# Shaping a minibinder against an Actinomadura ferredoxin

Our target is a ferredoxin from Actinomadura, with this sequence: MTGPVPARIDVSAGTCAGTGMCGFYAPNTFGLDDDGKVTIMDERGDPPGDVRNAAEACPTRSIRLAD

We start from this 86-residue minibinder: SAAREFAIMLLEQQATTIADHFMSGGERRRVFDLLSRVKNGSLDAARELLDLVVKVIEERAPEKKKKTLKLGAKNILNIVEDAFNQ

Predicted starting complex, target first:
């Protein structure tokens, strides 16, 4: 029934330090906009494990995953 | 200071990640040496480290990661300069 697919990705651009680590781990899912803040490119752009790594690596916890 | 500690944490995270994925053992040793100097308060070391990181990103990172990583390095430098000058 339940798979290991992330249900939702929520980002907080206001708290984002803009280090680019989200796009390092999940480059098809996350990017930085022209202001240097995190933005979602494609919620299904990368494997769930990579998306989880991006969220965990975020130093300001600006990426949240709802499973 | 909390601002300096936060800036160093950001710099260390990016530099070590880039080093682990794209650098040789000798280059990684240089990264750790520069980080040690940054932690002792050297802004010059921070600038040198970020210049190295950007160069490695441009030369070795996959194309789709380059823009995001380079913007990240610029943001980190701004944060470091602000924290070290205050």
């Amino acid at each position: 029934m339940t798979g290991p697919v992330p249900a939702r990705i929520d980002v907080s651009a206001g708290t984002c330090a803009g280090t680019g680590m989200c796009g390092f781990y999940a480059p098809n899912t996350f990017g930085l906009d022209d202001d240097g803040k995190v933005t979602i490119m494609d919620e299904r752009g990368d494997p769930p494990g990579d998306v989880r790594n991006a969220a965990e690596a975020c130093p300001t916890r600006s990426i949240r995953l709802a499973d | 200071s909390a601002a300096r500690e936060f800036a160093i944490m950001l710099l260390e995270q990016q530099a070590t990640t880039i080093a682990d994925h794209f650098m040789s053992g000798g280059e990684r040793r240089r990264v750790f040496d520069l980080l040690s100097r940054v932690k002792n308060g050297s802004l010059d070391a921070a600038r040198e480290l970020l210049d190295l990181v950007v160069k490695v990103i441009e030369e070795r990172a996959p194309e789709k990661k380059k823009k995001t990583l380079k913007l990240g390095a610029k943001n980190i430098l701004n944060i470091v300069e602000d924290a070290f000058n205050q």

The site centres on the target's Met21 and Phe24, two exposed hydrophobic side chains on a helix. Around them lie the loop from Ala17 to Gly20, Pro27, a strand carrying Leu32, and the stretch from Ala57 to Thr60. The binder meets this surface with helix 1, helix 4 and the loop leading into helix 4.

Every structure and outcome here is computed rather than measured, so take each effect as plausible but unverified. Each variant is built on the running best and compared with it.

## Around the rim of the site

We begin with the binder's Leu71 to Asp and Asn75 to Leu. Leu71 rests on the target's Leu32, and Asn75 hydrogen-bonds to the backbone of the target's Gly18. The pair is predicted to be strongly affinity-reducing. The binder no longer settles into a reliable position, so we cannot read new contacts. Placing a charge beside a leucine could be costly, as could removing a hydrogen-bonding amide.

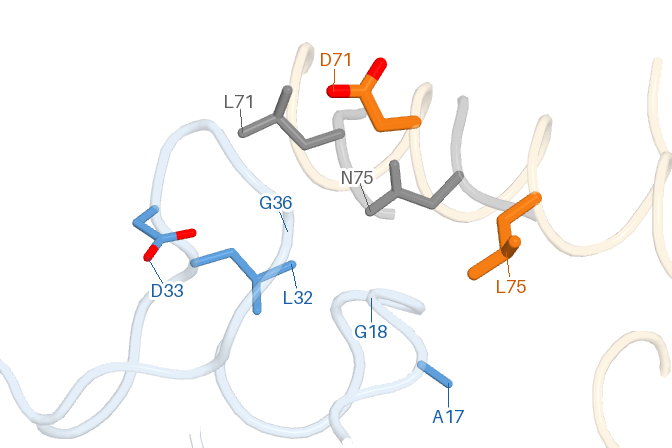
Leu71 to Asp and Asn75 to Leu near the target's Gly18, Leu32 and Asp33, with old side chains gray, new ones orange and target residues blue. These views use one predicted model apiece and draw its polar contacts as dashes; only those that persist from model to model count as bonds in the text.

Next come Phe6 to Asn and Lys64 to Phe. The binder's Phe6 lies against the target's Thr60, and Lys64 against its Pro27. The predicted outcome for binding is a decline. Again the binder's placement is uncertain. Losing the ring at position 6 may matter, but we cannot separate that from adding one at 64.

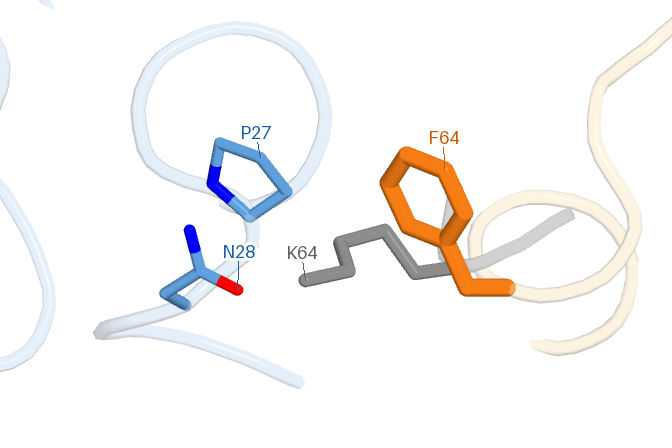
Lys64 to Phe beside the target's Pro27 and Asn28.

Now take the binder's Phe22, which touches the target's Phe24, and Ser36, which has no lasting contact. Should the binder carry Phe22 to Leu and Ser36 to Gly, its affinity is expected to hold about steady. Neither new residue keeps hold of the target, and the binder's Gln13 slips off the target's Met21. The aromatic contact from position 22 seems dispensable.

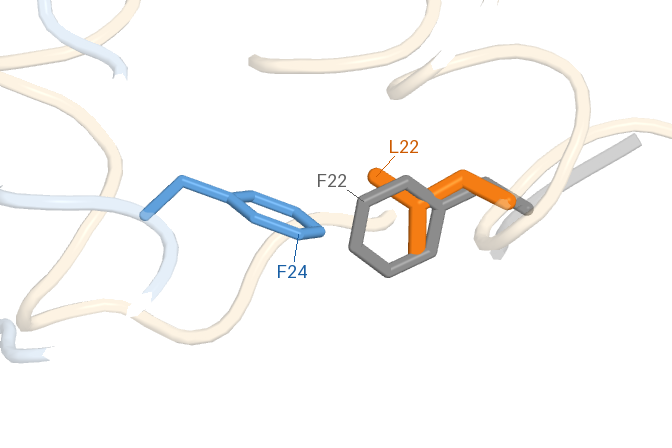
Phe22 to Leu beside the target's Phe24.

## The face around Met21 and Phe24

The binder's Gln14 leans on the target's Met21 and hydrogen-bonds to its Thr19 backbone, while Leu71 covers the target's Leu32. Carrying Gln14 to His and Leu71 to Gln, the binder is predicted to bind better, and this becomes the running best. His14 keeps the Met21 contact without the hydrogen bond, and Gln71 still meets Leu32. The contacts do not explain the gain, although a flat histidine ring may suit the methionine.

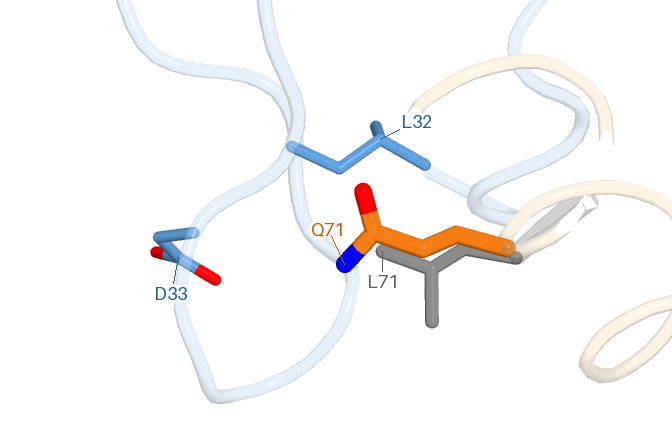
Leu71 to Gln beside the target's Leu32 and Asp33.

We turn to Gln13 to Met and Ile76 to Leu. The binder's Gln13 touches the target's Met21 and hydrogen-bonds to its Ala57 backbone, and Ile76 sits against its Thr19. Predicted binding goes down. Met13 reaches Met21 and Pro59 but loses the hydrogen bond, and Leu76 only grazes Thr19. The binder's His14 gains a bond to the Thr19 backbone, apparently too little to make up for those losses.

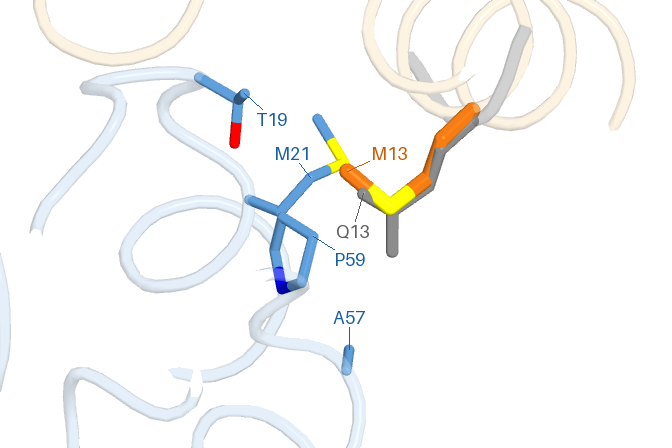
Gln13 to Met among the target's Thr19, Met21, Ala57 and Pro59.

Two binder rings touch the target's Phe24, and here both change: His21 to Ser and Phe22 to Met. The computed verdict is stabilizing for binding, and we carry both forward. Ser21 still meets Phe24, while Met22 only brushes it. No contact is gained, so the reason is unclear. Perhaps less bulk lets the target's ring settle more comfortably.

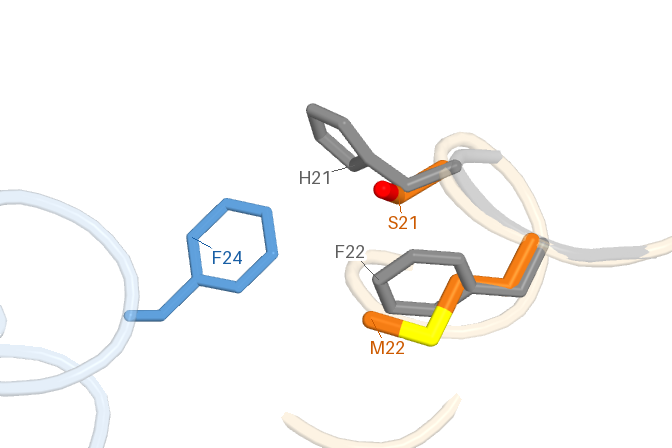
His21 to Ser and Phe22 to Met around the target's Phe24.

Across the interface, we try Thr68 to Ser and Leu69 to Ile. The binder's Thr68 contacts the target's Gly20 and Leu32, and Leu69 presses against its Phe24. The model classes this variant as affinity-reducing. Ser68 trades both contacts for the target's Gly23, and Ile69 stays on Phe24. The binder's Ile18 also comes to touch Phe24, while Gln13 leaves Met21. Removing a methyl group and moving a branch point probably disturb a close fit.

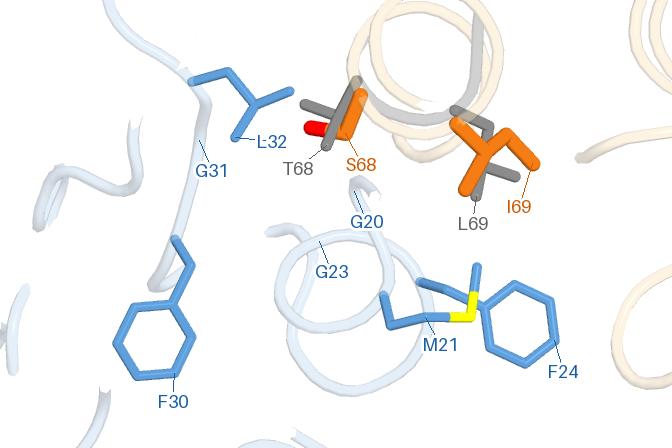
Thr68 to Ser and Leu69 to Ile near the target's Gly20, Gly23, Phe24 and Leu32.

Back on helix 1, we have Leu10 to Tyr and Gln13 to Asn. Leu10 nestles among the target's Ala17, Thr19 and Pro59, and Gln13 bridges its Met21 and Ala57. The expected result is a decline in binding. Tyr10 keeps the leucine's partners and reaches Thr60, but the binder's Phe6 loses that same threonine. Asn13 hardly reaches Met21 and makes no bond to Ala57. One side chain may be too large and the other too short.

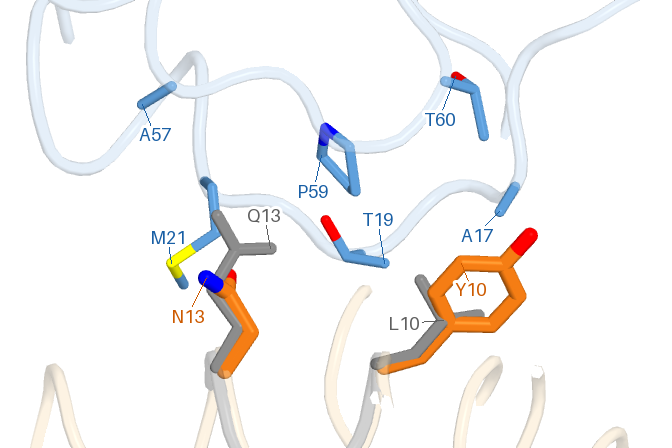
Leu10 to Tyr and Gln13 to Asn near the target's Thr19, Met21, Ala57, Pro59 and Thr60.

The next substitutions restore two starting residues, His14 to Gln and Gln71 to Leu. At present these positions touch the target's Met21 and Leu32, respectively. With this pair, affinity is predicted to fall. Both contacts persist, Gln14 recovers its bond to the Thr19 backbone, and the binder's Ile18 meets Phe24. This agrees with the earlier comparison, and it shows that an extra hydrogen bond need not mean a better design.

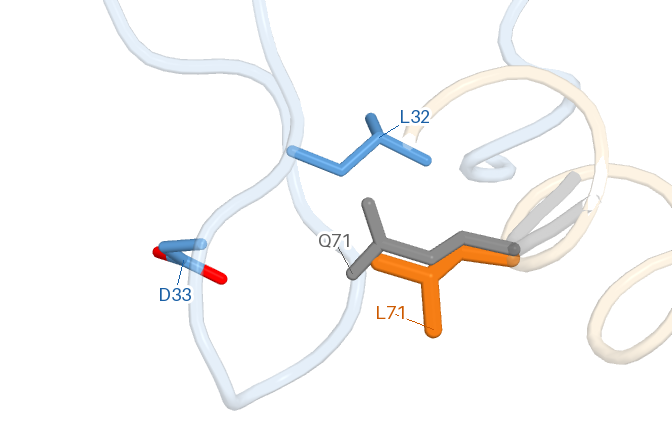
Gln71 to Leu beside the target's Leu32 and Asp33.

Consider Phe6 to Arg and Thr17 to Ser. The binder's Phe6 covers the target's Thr60, and Thr17 touches both its Met21 and Phe24. This variant is modelled to bind far worse than the running best. Arg6 only skims Ala17 and Thr60, while Ser17 keeps both partners with one methyl group fewer. Both substitutions remove hydrophobic surface, which is a likely cause, though we cannot apportion the loss.

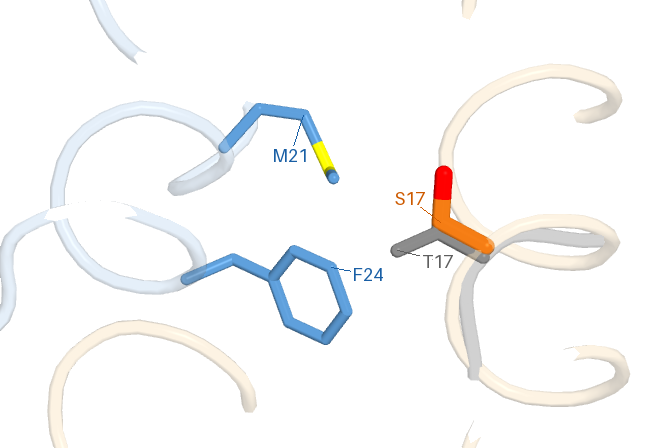
Thr17 to Ser beside the target's Met21 and Phe24.

## Helix 4 and the loop before it

The binder's Leu69 rests against the target's Phe24, and Ile79 lightly touches its Ala17. With Leu69 to Thr and Ile79 to Val, predicted binding drops sharply. Thr69 makes only glancing contact with Gly20 and Phe24, and Val79 has no stable partner. The binder's Ile18 moves onto Phe24, and Gln13 loses Met21. A short, polar threonine probably covers the ring poorly.

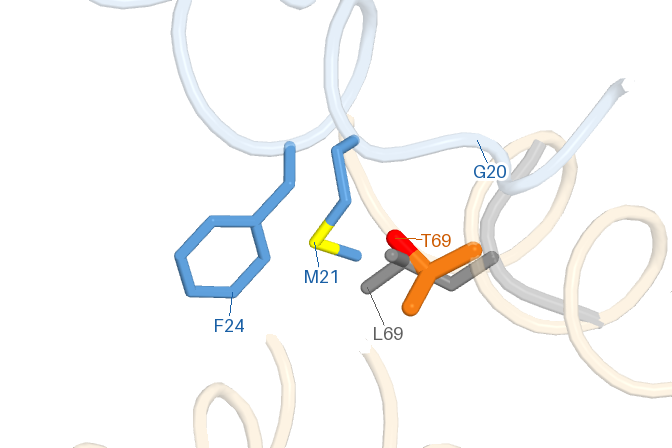
Leu69 to Thr near the target's Gly20, Met21 and Phe24.

Now we make Lys65 to Met and Lys67 to Arg. The binder's Lys65 lies along the target's Phe24 and Pro27 and hydrogen-bonds to the Phe24 backbone, whereas Lys67 has no regular partner. The pair is predicted to stabilize binding, and it joins the running best. Met65 keeps both nonpolar contacts without the hydrogen bond, and Arg67 makes no persistent contact in this model. An uncharged chain may simply suit a phenylalanine and a proline better.

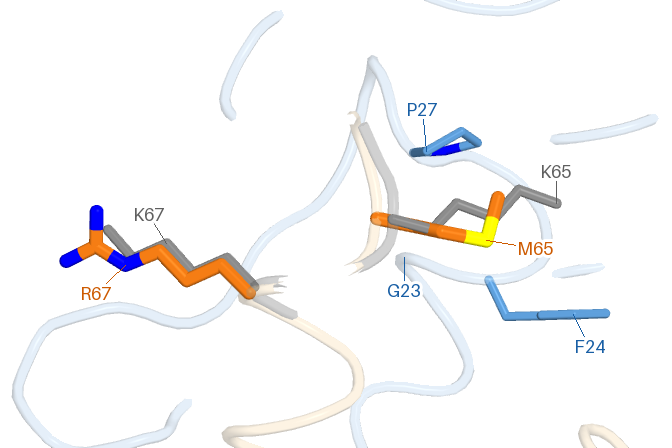
Lys65 to Met and Lys67 to Arg, with the target's Gly23, Phe24 and Pro27.

Then come Glu5 to Asp and Gln71 to Met. The binder's Glu5 holds no steady contact, and Gln71 touches the target's Leu32. The prediction is affinity-enhancing, so we keep both. Asp5 also stays clear of the target, and Met71 lies against Leu32. Methionine may combine glutamine's unbranched reach with a more hydrophobic surface, although Asp5 could contribute indirectly.

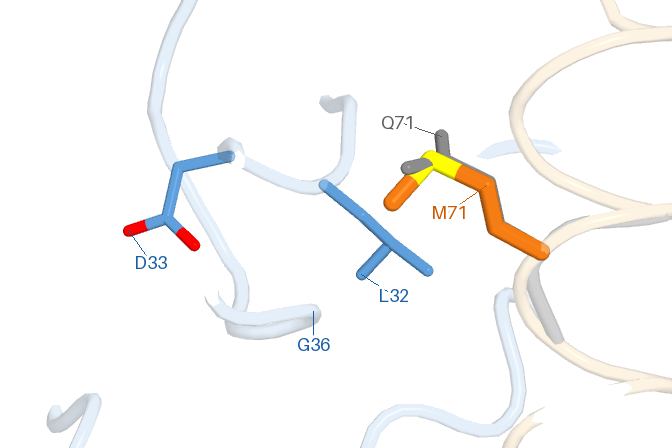
Gln71 to Met near the target's Leu32, Asp33 and Gly36.

We follow with Thr17 to Asp and Met71 to Phe. The binder's Thr17 sits against the target's Met21 and Phe24, and Met71 against its Leu32. The computed outcome is a steep decline in binding. Yet the old contacts survive and new ones appear: Asp17 hydrogen-bonds to the target's Tyr25, Phe71 reaches its Asp34 and Gly36, and the binder's His14 bonds to the Thr19 backbone. Burying a carboxylate among hydrophobic residues may outweigh all this, and the rigid ring may also fit awkwardly.

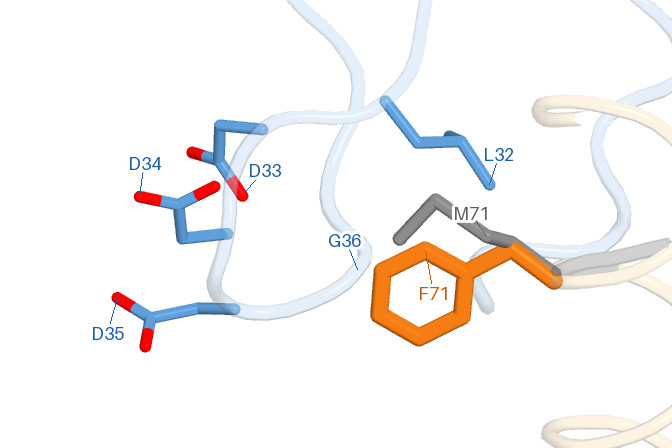
Met71 to Phe along the target's Leu32 to Gly36.

In the running best, the binder's Arg67 now hydrogen-bonds to the target's Leu32 backbone and forms a salt bridge with its Asp34, while Leu69 remains on Phe24. Should the binder carry Arg67 to Lys and Leu69 to Pro, its affinity is expected to fall a long way. Lys67 makes neither interaction, though Pro69 still touches Phe24. The binder's Ile18 gains Phe24, Thr68 gains Gly23 and Gly31, and Gln13 loses Met21. Proline lacks a backbone hydrogen-bond donor and may distort helix 4, compounding the lost polar contacts.

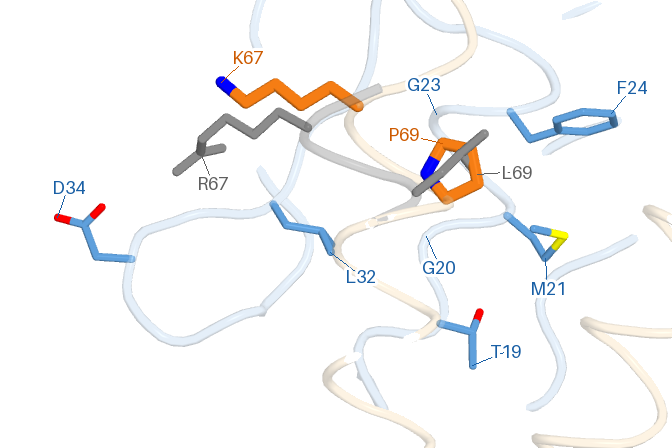
Arg67 to Lys and Leu69 to Pro near the target's Phe24, Leu32 and Asp34.

The binder's Gly72 lies just within reach of the target's Gly18, Thr19, Gly20 and Leu32, while Gln13 contacts its Met21 and Ala57. Carrying Gln13 to Met and Gly72 to Leu, the binder is predicted to bind far worse. No dependable arrangement of the complex emerges. An earlier variant with Met13 still docked, so suspicion falls on Leu72, which probably has no room against the target's loop.

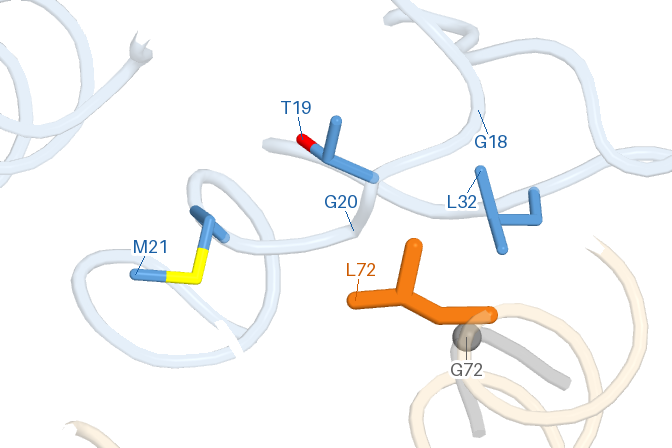
Gly72 to Leu facing the target's Gly18, Thr19, Gly20 and Leu32.

## What this ferredoxin wants from a binder

The best design overall carries Asp5, His14, Ser21, Met22, Met65, Arg67 and Met71. It is predicted to bind far better than the start, and its interface is modelled with confidence.

Its sequence is: SAARDFAIMLLEQHATTIADSMMSGGERRRVFDLLSRVKNGSLDAARELLDLVVKVIEERAPEKMKRTLKMGAKNILNIVEDAFNQ

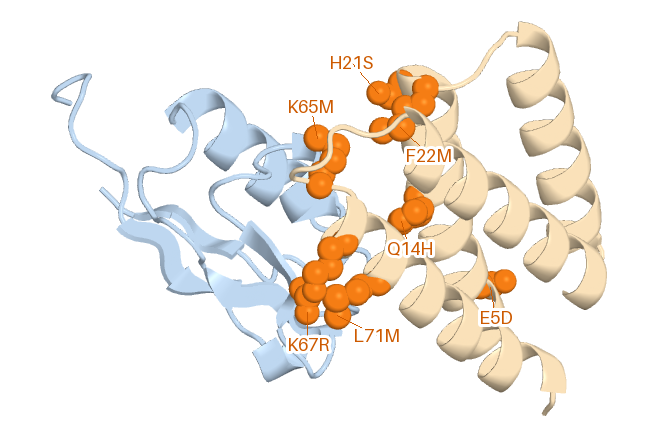
The final complex, with the target pale blue, the binder pale orange and side chains that differ from the start as orange spheres.

Because the substitutions came in pairs, each preference is an inference. Around the target's Met21 and Phe24, the predictions favor close, uncharged packing from the binder's Thr17, Leu69 and Met65, with His14 alongside. Positions 21 and 22 need no rings, and serine and methionine serve well there. Toward the target's Pro59 and Thr60, they favor keeping the binder's Leu10 and Phe6.

At the target's Leu32, the favored partners are the binder's Thr68 and a flexible methionine at 71. Along the target's Gly18 to Gly20 loop, they are Ile76 and the tiny Gly72. The polar anchors worth keeping are Gln13, which reaches the target's Ala57 backbone, Asn75, which bonds to its Gly18 and Gly36 backbones, and Arg67, which engages its Leu32 backbone and Asp34.

The predictions argue against acidic residues at binder positions 17 and 71, polar replacements for Phe6, bulk at 72, and a β-branched residue or proline at 69. Overall, they favor a well-fitted hydrophobic surface with a few polar anchors over simply adding contacts.